Scientist: Which part of the target does the binder cover?

Colleague: A face built mostly from two helical stretches, with greasy side chains alongside polar and charged ones. The target is the NifU C-terminal domain-containing protein of the bacterial NIF system for iron-sulfur cluster assembly, and the binder is a nanobody.

Scientist: These are the two chains, each numbered sequentially from its first residue.
Target: MKKLKGPVARGEELKKKVLAGLDKVRPHLVADGGDVELVEIDEERMVVKVRLTGACGGCPSASMTLKSGVEAQVRKAAPEIEGVEPV
Starting nanobody: QVQLVESGGGLVQAGGSLRLSCAASGRMNPNVKYGWFRQAPGKERDIVAAINEGSTHAYYADSVKGRFTISRDNAKNTVYLQMNSLKPEDTAVYYCNAWGWEPGYGVQHGSWGQGTQVTVSS

Predicted starting complex, target first:
Amino acid sequence: MKKLKGPVARGEELKKKVLAGLDKVRPHLVADGGDVELVEIDEERMVVKVRLTGACGGCPSASMTLKSGVEAQVRKAAPEIEGVEPV
Amino acid sequence: QVQLVESGGGLVQAGGSLRLSCAASGRMNPNVKYGWFRQAPGKERDIVAAINEGSTHAYYADSVKGRFTISRDNAKNTVYLQMNSLKPEDTAVYYCNAWGWEPGYGVQHGSWGQGTQVTVSS
Repeated sequence: MKKLKGPVARGEELKKKVLAGLDKVRPHLVADGGDVELVEIDEERMVVKVRLTGACGGCPSASMTLKSGVEAQVRKAAPEIEGVEPV
Repeated sequence: QVQLVESGGGLVQAGGSLRLSCAASGRMNPNVKYGWFRQAPGKERDIVAAINEGSTHAYYADSVKGRFTISRDNAKNTVYLQMNSLKPEDTAVYYCNAWGWEPGYGVQHGSWGQGTQVTVSS
């Protein structure tokens, strides 16, 4: 929980930060034949819901690694976010 | 440590073509992606194109899709960027870099080289 910095972003301000984080990671996913789409931000839980598409190179464990890396990148841009979940 | 040296830049008229090269001082890491980035004066360095480890997939920024092609030749330790139908908006210093993914940390880069200047005149 990172609540020691000024007001916590919500609404459109939070969405802009989350999208900025996703934009940083999308080129890497596309270079592997995949993509990521923002579906929803659950502001009650501070969780971002995304859709991961395309191939992960056929390795199921790579999907969990991609989720962890996507989450890290989003949280750099939006520290208010607690996690990222696939839908 | 592998050093990357960009070359192939220059002055070209709009509509022209250039081919950039990114030569490694030693064996390129076959298990990482490589990317081309560019930085115009007063702007951030932005990714232009990237190619995966096996050269089976590539990313292109929307502004260059259909005009630029990235490729890599591991035997020659070189990454290329073929730039066609060049526009004045493509004017920038172009850089190449290793470009990786670290669980828990996200996207990571290697060290930046000097880059190669591309200038597209109208």
How does the starting design sit on that face?

Colleague: In CDR1, the binder's Lys33 forms a salt bridge with target Asp32 and touches His28 and Ala31. In CDR2, the Asn52 side chain hydrogen-bonds to the backbone of Ala31, His57 lies against Ala31, Asp32 and Gly33, and Tyr59 covers Pro27, Val30 and Ala31. CDR3 does the rest: Trp99 meets Pro27 and His28, Trp101 spreads over Val25, His28, Leu66, Gly69 and Val70, Pro103 touches Thr65, and Val107 touches Val25. The backbones of Gly104, Tyr105 and Val107 hydrogen-bond to Ser68, Lys76 and Gln73.

Every structure here, and every gain or loss in binding, is calculated by a model, not measured; whether any of these designs really binds is unknown.

Scientist: Start in CDR3 with Trp99→Phe, one aromatic for a smaller one. What happens?

Colleague: Predicted affinity increases, so this mutant becomes the reference. Phe99 still touches Pro27 and His28, and the binder's Tyr105 now also rests on Lys76. A smaller aromatic ring seems to be enough for this spot.

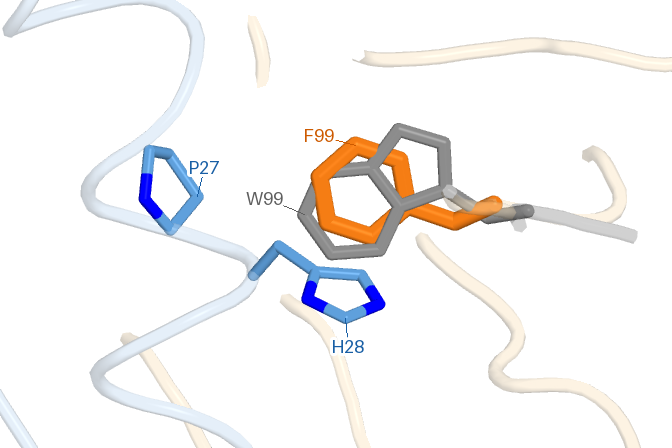
Trp99→Phe beside target residues Pro27 and His28, with the old side chain in gray, the new one in orange and the target in blue. The close-ups each come from a single predicted structure, whose polar contacts are dashed; the text follows the consensus of the predictions, so the two can differ.

Scientist: On that reference, what does Pro103→Gly do, also in CDR3?

Colleague: It decreases predicted affinity, and the reference stays. Pro103 touches Thr65, whereas Gly103 makes only marginal contact with Ser68 and Gly69. The backbone hydrogen bonds from Gly104 to Ser68 and from Tyr105 to Lys76 disappear too. Glycine has no side chain to replace proline's contact, which probably contributes.

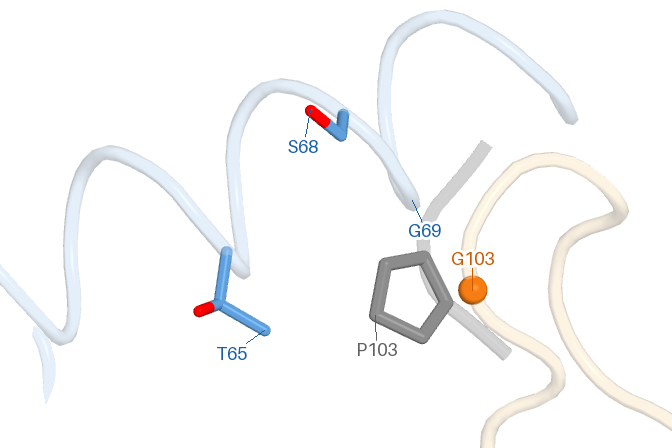
Pro103→Gly, with target residues Thr65, Ser68 and Gly69.

Scientist: Next door, Gly104→Arg puts a long, positively charged side chain where there was none. The outcome?

Colleague: Predicted affinity is essentially unchanged, so the reference is kept. The backbone hydrogen bond to Ser68 is lost, as is Tyr105's contact with Lys76, and Arg104 only grazes Ala72. The contacts don't explain why these losses cost so little.

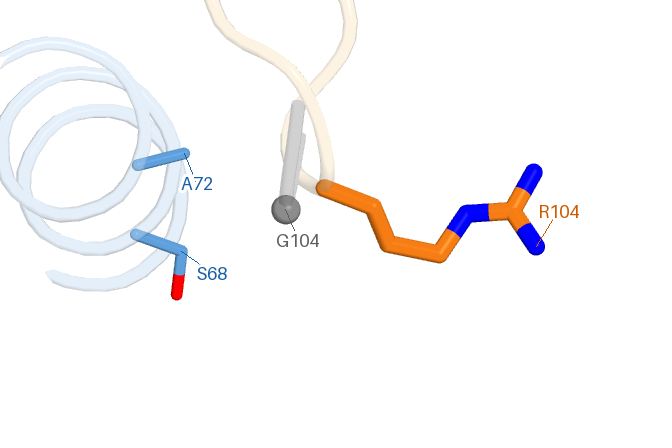
Gly104→Arg, with target residues Ser68 and Ala72.

Scientist: In CDR2, Tyr59→Glu swaps an aromatic ring for a negative charge. How does that mutant fare?

Colleague: Predicted affinity decreases sharply, and the reference stands. Tyr59 covers Pro27, Val30 and Ala31. For Glu59 the model finds no placement it can trust, so no new contacts can be read. A charged side chain is likely a poor substitute on such a nonpolar patch.

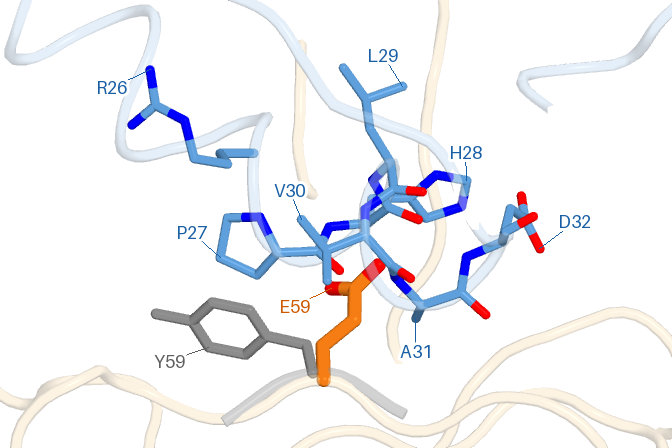
Tyr59→Glu laid onto the earlier design's pose, near target residues Pro27, Val30 and Ala31.

Scientist: Val107→Leu, near the end of CDR3, is a modest enlargement. Which way does it go?

Colleague: Down: predicted affinity decreases, and the reference is unchanged. The backbone hydrogen bond to Gln73 survives, but the side chain leaves Val25 for His28. Phe99 loses Pro27 and Tyr105 loses Lys76. The larger side chain may simply fit less well here.

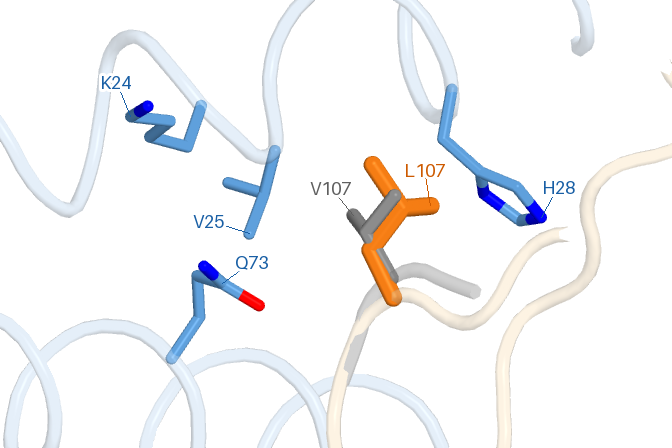
Val107→Leu, with target residues Val25, His28 and Gln73.

Scientist: Now a double mutant in CDR3, Phe99→Asp + Gly106→Leu.

Colleague: Predicted affinity drops sharply, so neither mutation is carried forward. Asp99 hydrogen-bonds to His28 but no longer touches Pro27, while Leu106 makes only slight contact with Ser68. Elsewhere Trp101 gains Leu29, but Tyr105 loses Lys76 altogether and Val107 loses Val25. Trading an aromatic ring for a charge may well hurt, though the pair can't show which mutation matters more.

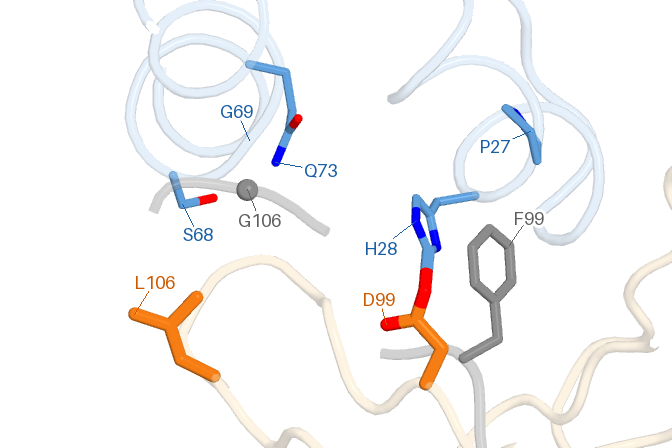
Phe99→Asp + Gly106→Leu, with target residues Pro27, His28, Ser68, Gly69 and Gln73.

Scientist: Back to position 107, this time trimming the side chain: Val107→Ala on the reference.

Colleague: This mutant also has lower predicted affinity, and the reference holds. Ala107 touches His28 instead of Val25, and the backbone hydrogen bond to Gln73 is gone. Lys33 loses His28, Trp101 loses Leu66 and Tyr105 loses Lys76. Since the larger leucine and the smaller alanine both do worse, valine's size appears to suit this position.

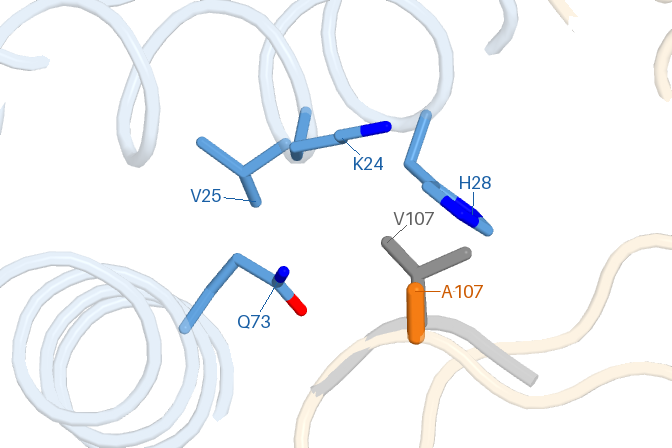
Val107→Ala, with target residues Val25, His28 and Gln73.

Scientist: What about Gly106→Ser alone, a small polar side chain in CDR3?

Colleague: Predicted affinity decreases, and the reference remains. Gly106 sits at the edge of Gly69, Ala72 and Gln73. Ser106 makes firmer contact with Gln73, but Tyr105's backbone hydrogen bond to Lys76 is lost. Even a small added side chain may crowd this stretch.

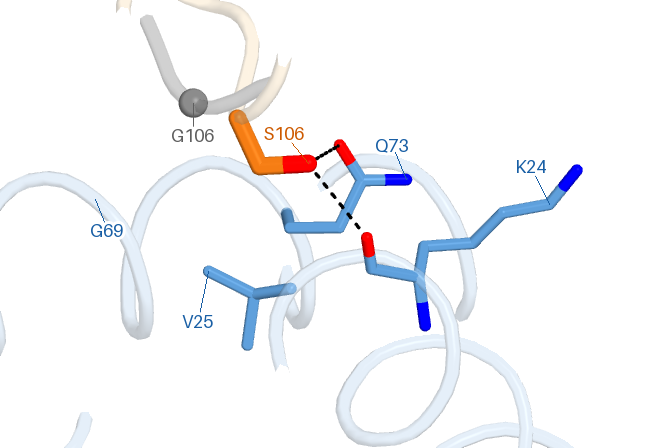
Gly106→Ser, with target residues Gly69 and Gln73.

Scientist: Trp101→Leu replaces the large aromatic in the middle of CDR3 with a smaller aliphatic. The result?

Colleague: An increase in predicted affinity, and this mutant is the new reference, now carrying Phe99 and Leu101. Leu101 keeps Val25, His28 and Gly69 but gives up Leu66 and Val70. Gly104 gains a second, backbone-to-backbone hydrogen bond with Ser68, while Phe99 loses Pro27 and Tyr105 loses its contact with the Lys76 side chain. A compact nonpolar side chain seems to serve here, although the contact list alone wouldn't have predicted a gain.

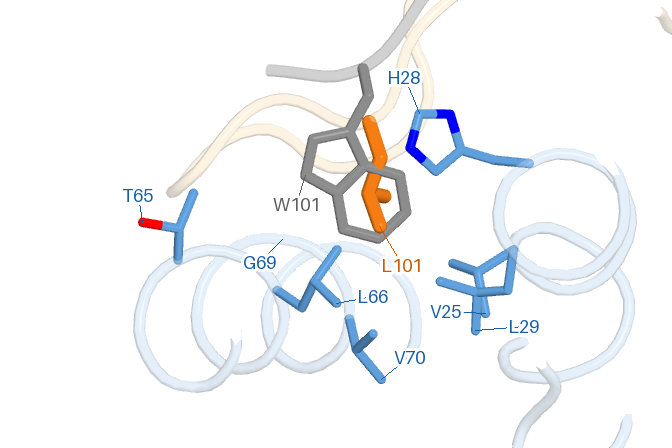
Trp101→Leu, with target residues Val25, His28, Leu66, Gly69 and Val70.

Scientist: From there, Leu101→Gln keeps a similar size but makes the side chain polar.

Colleague: That brings a large decrease in predicted affinity, so Leu101 stays. Gln101 still touches His28 and Gly69 but not Val25. Phe99 regains Pro27, yet Gly104 loses its backbone-to-backbone hydrogen bond with Ser68. With size roughly matched, polarity is the likely problem.

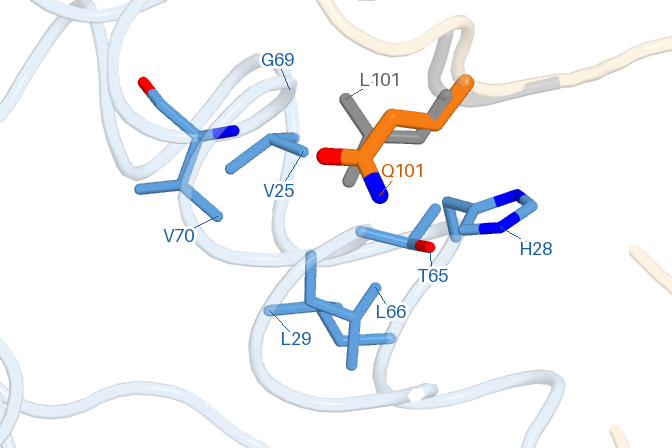
Leu101→Gln, with target residues Val25, His28 and Gly69.

Scientist: Tyr59→Asp returns to CDR2 with a shorter acid than glutamate. How does it do?

Colleague: Predicted affinity again falls steeply, and the reference is untouched. In the reference Tyr59 touches Pro27 and Val30; Asp59 gets no reliable placement. Both acids fail in the predictions, which fits the idea that a negative charge is unwelcome against these nonpolar residues.

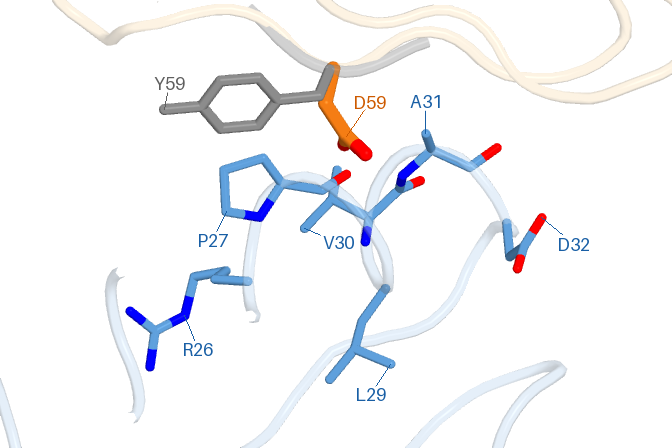
Tyr59→Asp laid onto the earlier design's pose, near target residues Pro27 and Val30.

Scientist: And Gly104→Met, a long nonpolar side chain in CDR3?

Colleague: No real change in predicted affinity, so the reference is retained. Met104 keeps one backbone hydrogen bond to Ser68 and loses the backbone-to-backbone one. Like arginine before it, methionine is tolerated, perhaps because this position meets the target mainly through its backbone.

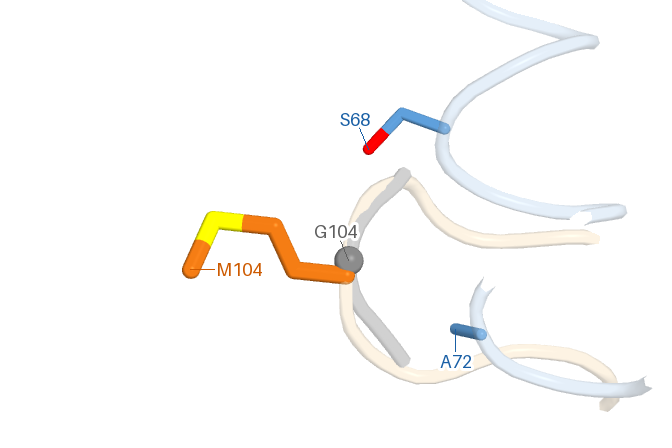
Gly104→Met, with target residues Ser68 and Ala72.

Scientist: Leu101→Asn is polar like glutamine, but shorter. Where does it land?

Colleague: Far below the reference in predicted affinity, so it is dropped. Asn101 is left with marginal contact to His28. Both of Gly104's hydrogen bonds with Ser68 vanish and Lys33 no longer touches Asp32, though Phe99 regains Pro27. As with glutamine, a polar side chain probably can't replace leucine's nonpolar contact.

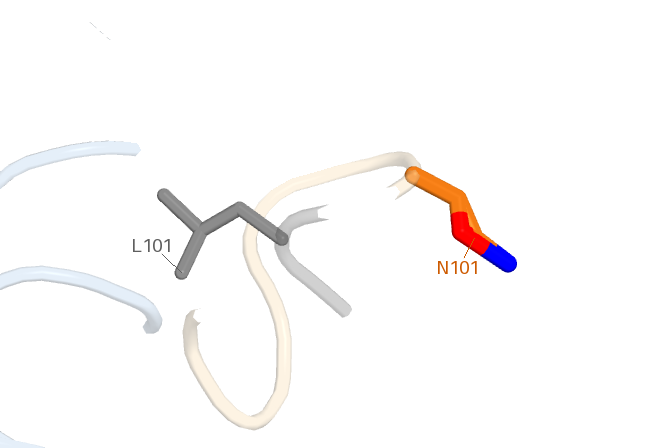
Leu101→Asn, with the old binder laid onto the new pose and no target residue close enough to be drawn.

Scientist: Now a pair across CDR1 and CDR2: Lys33→Thr + His57→Tyr.

Colleague: Predicted affinity decreases greatly, and both original residues stay. Thr33 hydrogen-bonds to His28, but the salt bridge with Asp32 is gone. Tyr57 keeps only Gly33, the binder shifts on the target, and Asn52 loses the Ala31 backbone. Losing the positive charge opposite Asp32 may contribute, but the two mutations can't be separated.

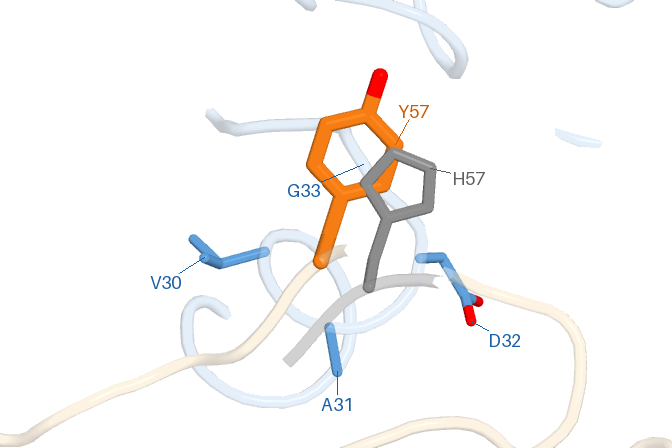
His57→Tyr, with target residues Ala31, Asp32 and Gly33.

Scientist: Lys33→Pro + Leu101→Phe joins CDR1 to CDR3. The outcome?

Colleague: Another large decrease in predicted affinity; the reference persists. Phe101 covers Val25, His28, Leu66, Gly69 and Val70, and its backbone hydrogen-bonds to His28. Pro33, however, keeps only His28 and can't form the salt bridge with Asp32. That loss may outweigh the wider contact, but the pair leaves both mutations under suspicion.

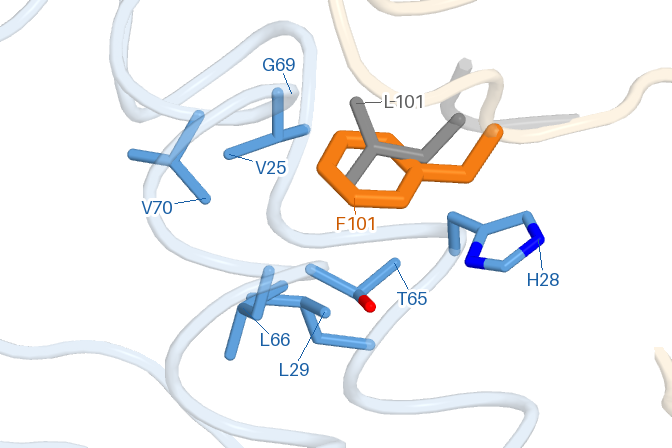
Leu101→Phe, with target residues Val25, His28, Leu66, Gly69 and Val70.

Scientist: Lys33→Leu + Tyr59→Ser changes CDR1 and CDR2 together. What then?

Colleague: Predicted affinity plunges, and the reference carries on. Neither new residue is placed reliably. The mutant removes both the charge facing Asp32 and the aromatic ring over Pro27 and Val30, so either loss, or both, could be responsible.

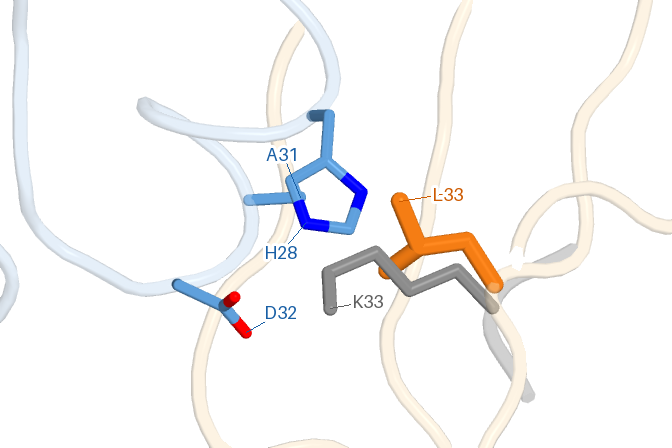
Lys33→Leu laid onto the earlier design's pose, near target residues His28, Ala31 and Asp32.

Scientist: Gly100→Ser + Tyr105→Arg puts two polar side chains into CDR3. How does this mutant compare?

Colleague: Predicted affinity increases, and both mutations enter the reference. Ser100, like Gly100, is only marginally near His28, and Arg105 keeps the backbone hydrogen bond to Lys76. The one listed loss is an unfavorable closeness between the binder's Glu53 and Asp32, both negative. The contacts don't really explain the gain, nor do they say which mutation brings it.

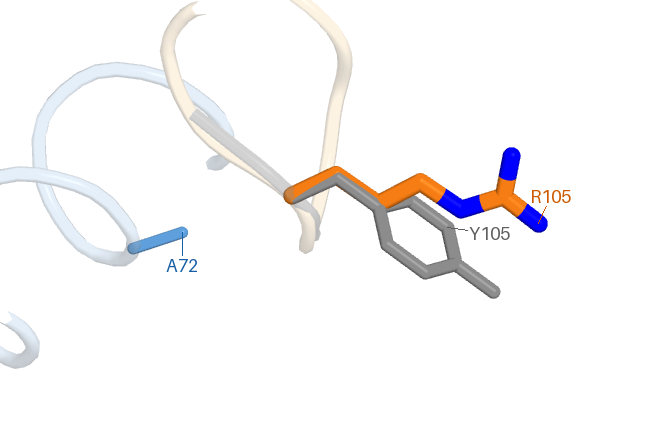
Tyr105→Arg, with target residue Ala72.

Scientist: On the updated reference, His57→Glu + Leu101→Asp introduces two acids.

Colleague: Predicted affinity decreases severely, so neither is kept. Neither acid has a dependable position in the model. His57 had been touching Asp32, so a negative charge there may be repelled, and Asp101 puts another charge where leucine makes nonpolar contact. Their shares can't be told apart.

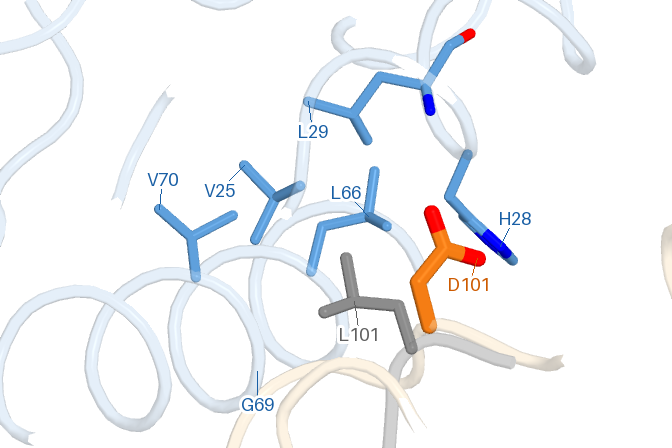
Leu101→Asp laid onto the earlier design's pose, near target residues Val25, His28 and Gly69.

Scientist: And Asn52→Trp + Phe99→Ser, which enlarges one side chain and shrinks the other?

Colleague: A large decrease in predicted affinity, and the reference stays as it was. The model can't settle either new residue. Trp52 can't be relied on to replace asparagine's hydrogen bond to the Ala31 backbone, and Ser99 lacks the aromatic ring that met Pro27 and His28. Again, the blame can't be divided.

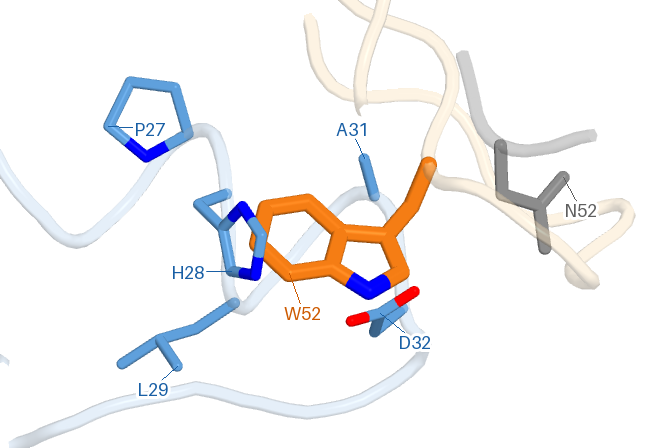
Asn52→Trp laid onto the earlier design's pose, near target residues Ala31 and Asp32.

Scientist: Which design is best overall?

Colleague: The reference with Trp99→Phe + Gly100→Ser + Trp101→Leu + Tyr105→Arg. Its predicted affinity is far higher than the starting design's, and its modelled interface is confident.
Best design: QVQLVESGGGLVQAGGSLRLSCAASGRMNPNVKYGWFRQAPGKERDIVAAINEGSTHAYYADSVKGRFTISRDNAKNTVYLQMNSLKPEDTAVYYCNAFSLEPGRGVQHGSWGQGTQVTVSS

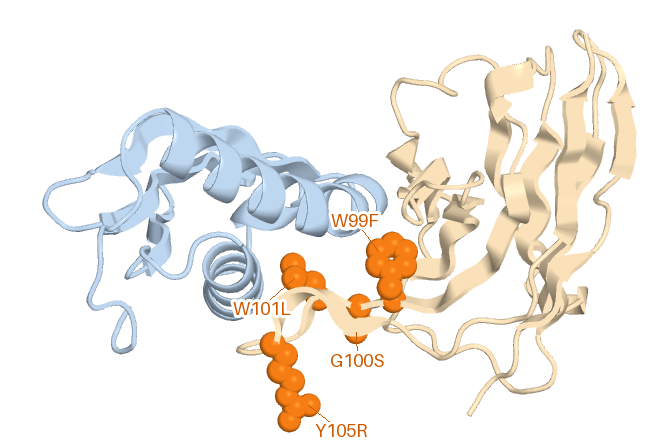
The whole final complex, with the target in pale blue, the binder in pale orange and the side chains that differ from the start as orange spheres.

Scientist: So what does this target want from a binder?

Colleague: The predictions favor nonpolar side chains over the greasy part of the face. At 101, leucine beats tryptophan, while glutamine and asparagine each cost a great deal on their own. At 99, phenylalanine beats tryptophan; aspartate and serine there both accompany large losses, though only in pairs. At 59, keep the tyrosine over Pro27 and Val30 and avoid acids, since Asp and Glu each fail alone.

Near Asp32, the predictions favor a positive charge, with Lys33 forming the salt bridge. Every replacement at 33 comes with a second mutation, so that lesson is tentative. So is the advice to keep Asn52 for the Ala31 backbone and His57 beside Asp32.

Along the rest of CDR3, fit seems to matter. Val107 is favored over both leucine and alanine, Pro103 over glycine, and Gly106 over serine. Position 104 is tolerant: arginine and methionine change little. Ser100 and Arg105 are worth keeping together, since their separate effects are unknown. Above all, avoid putting polar or acidic side chains where the binder needs nonpolar contact.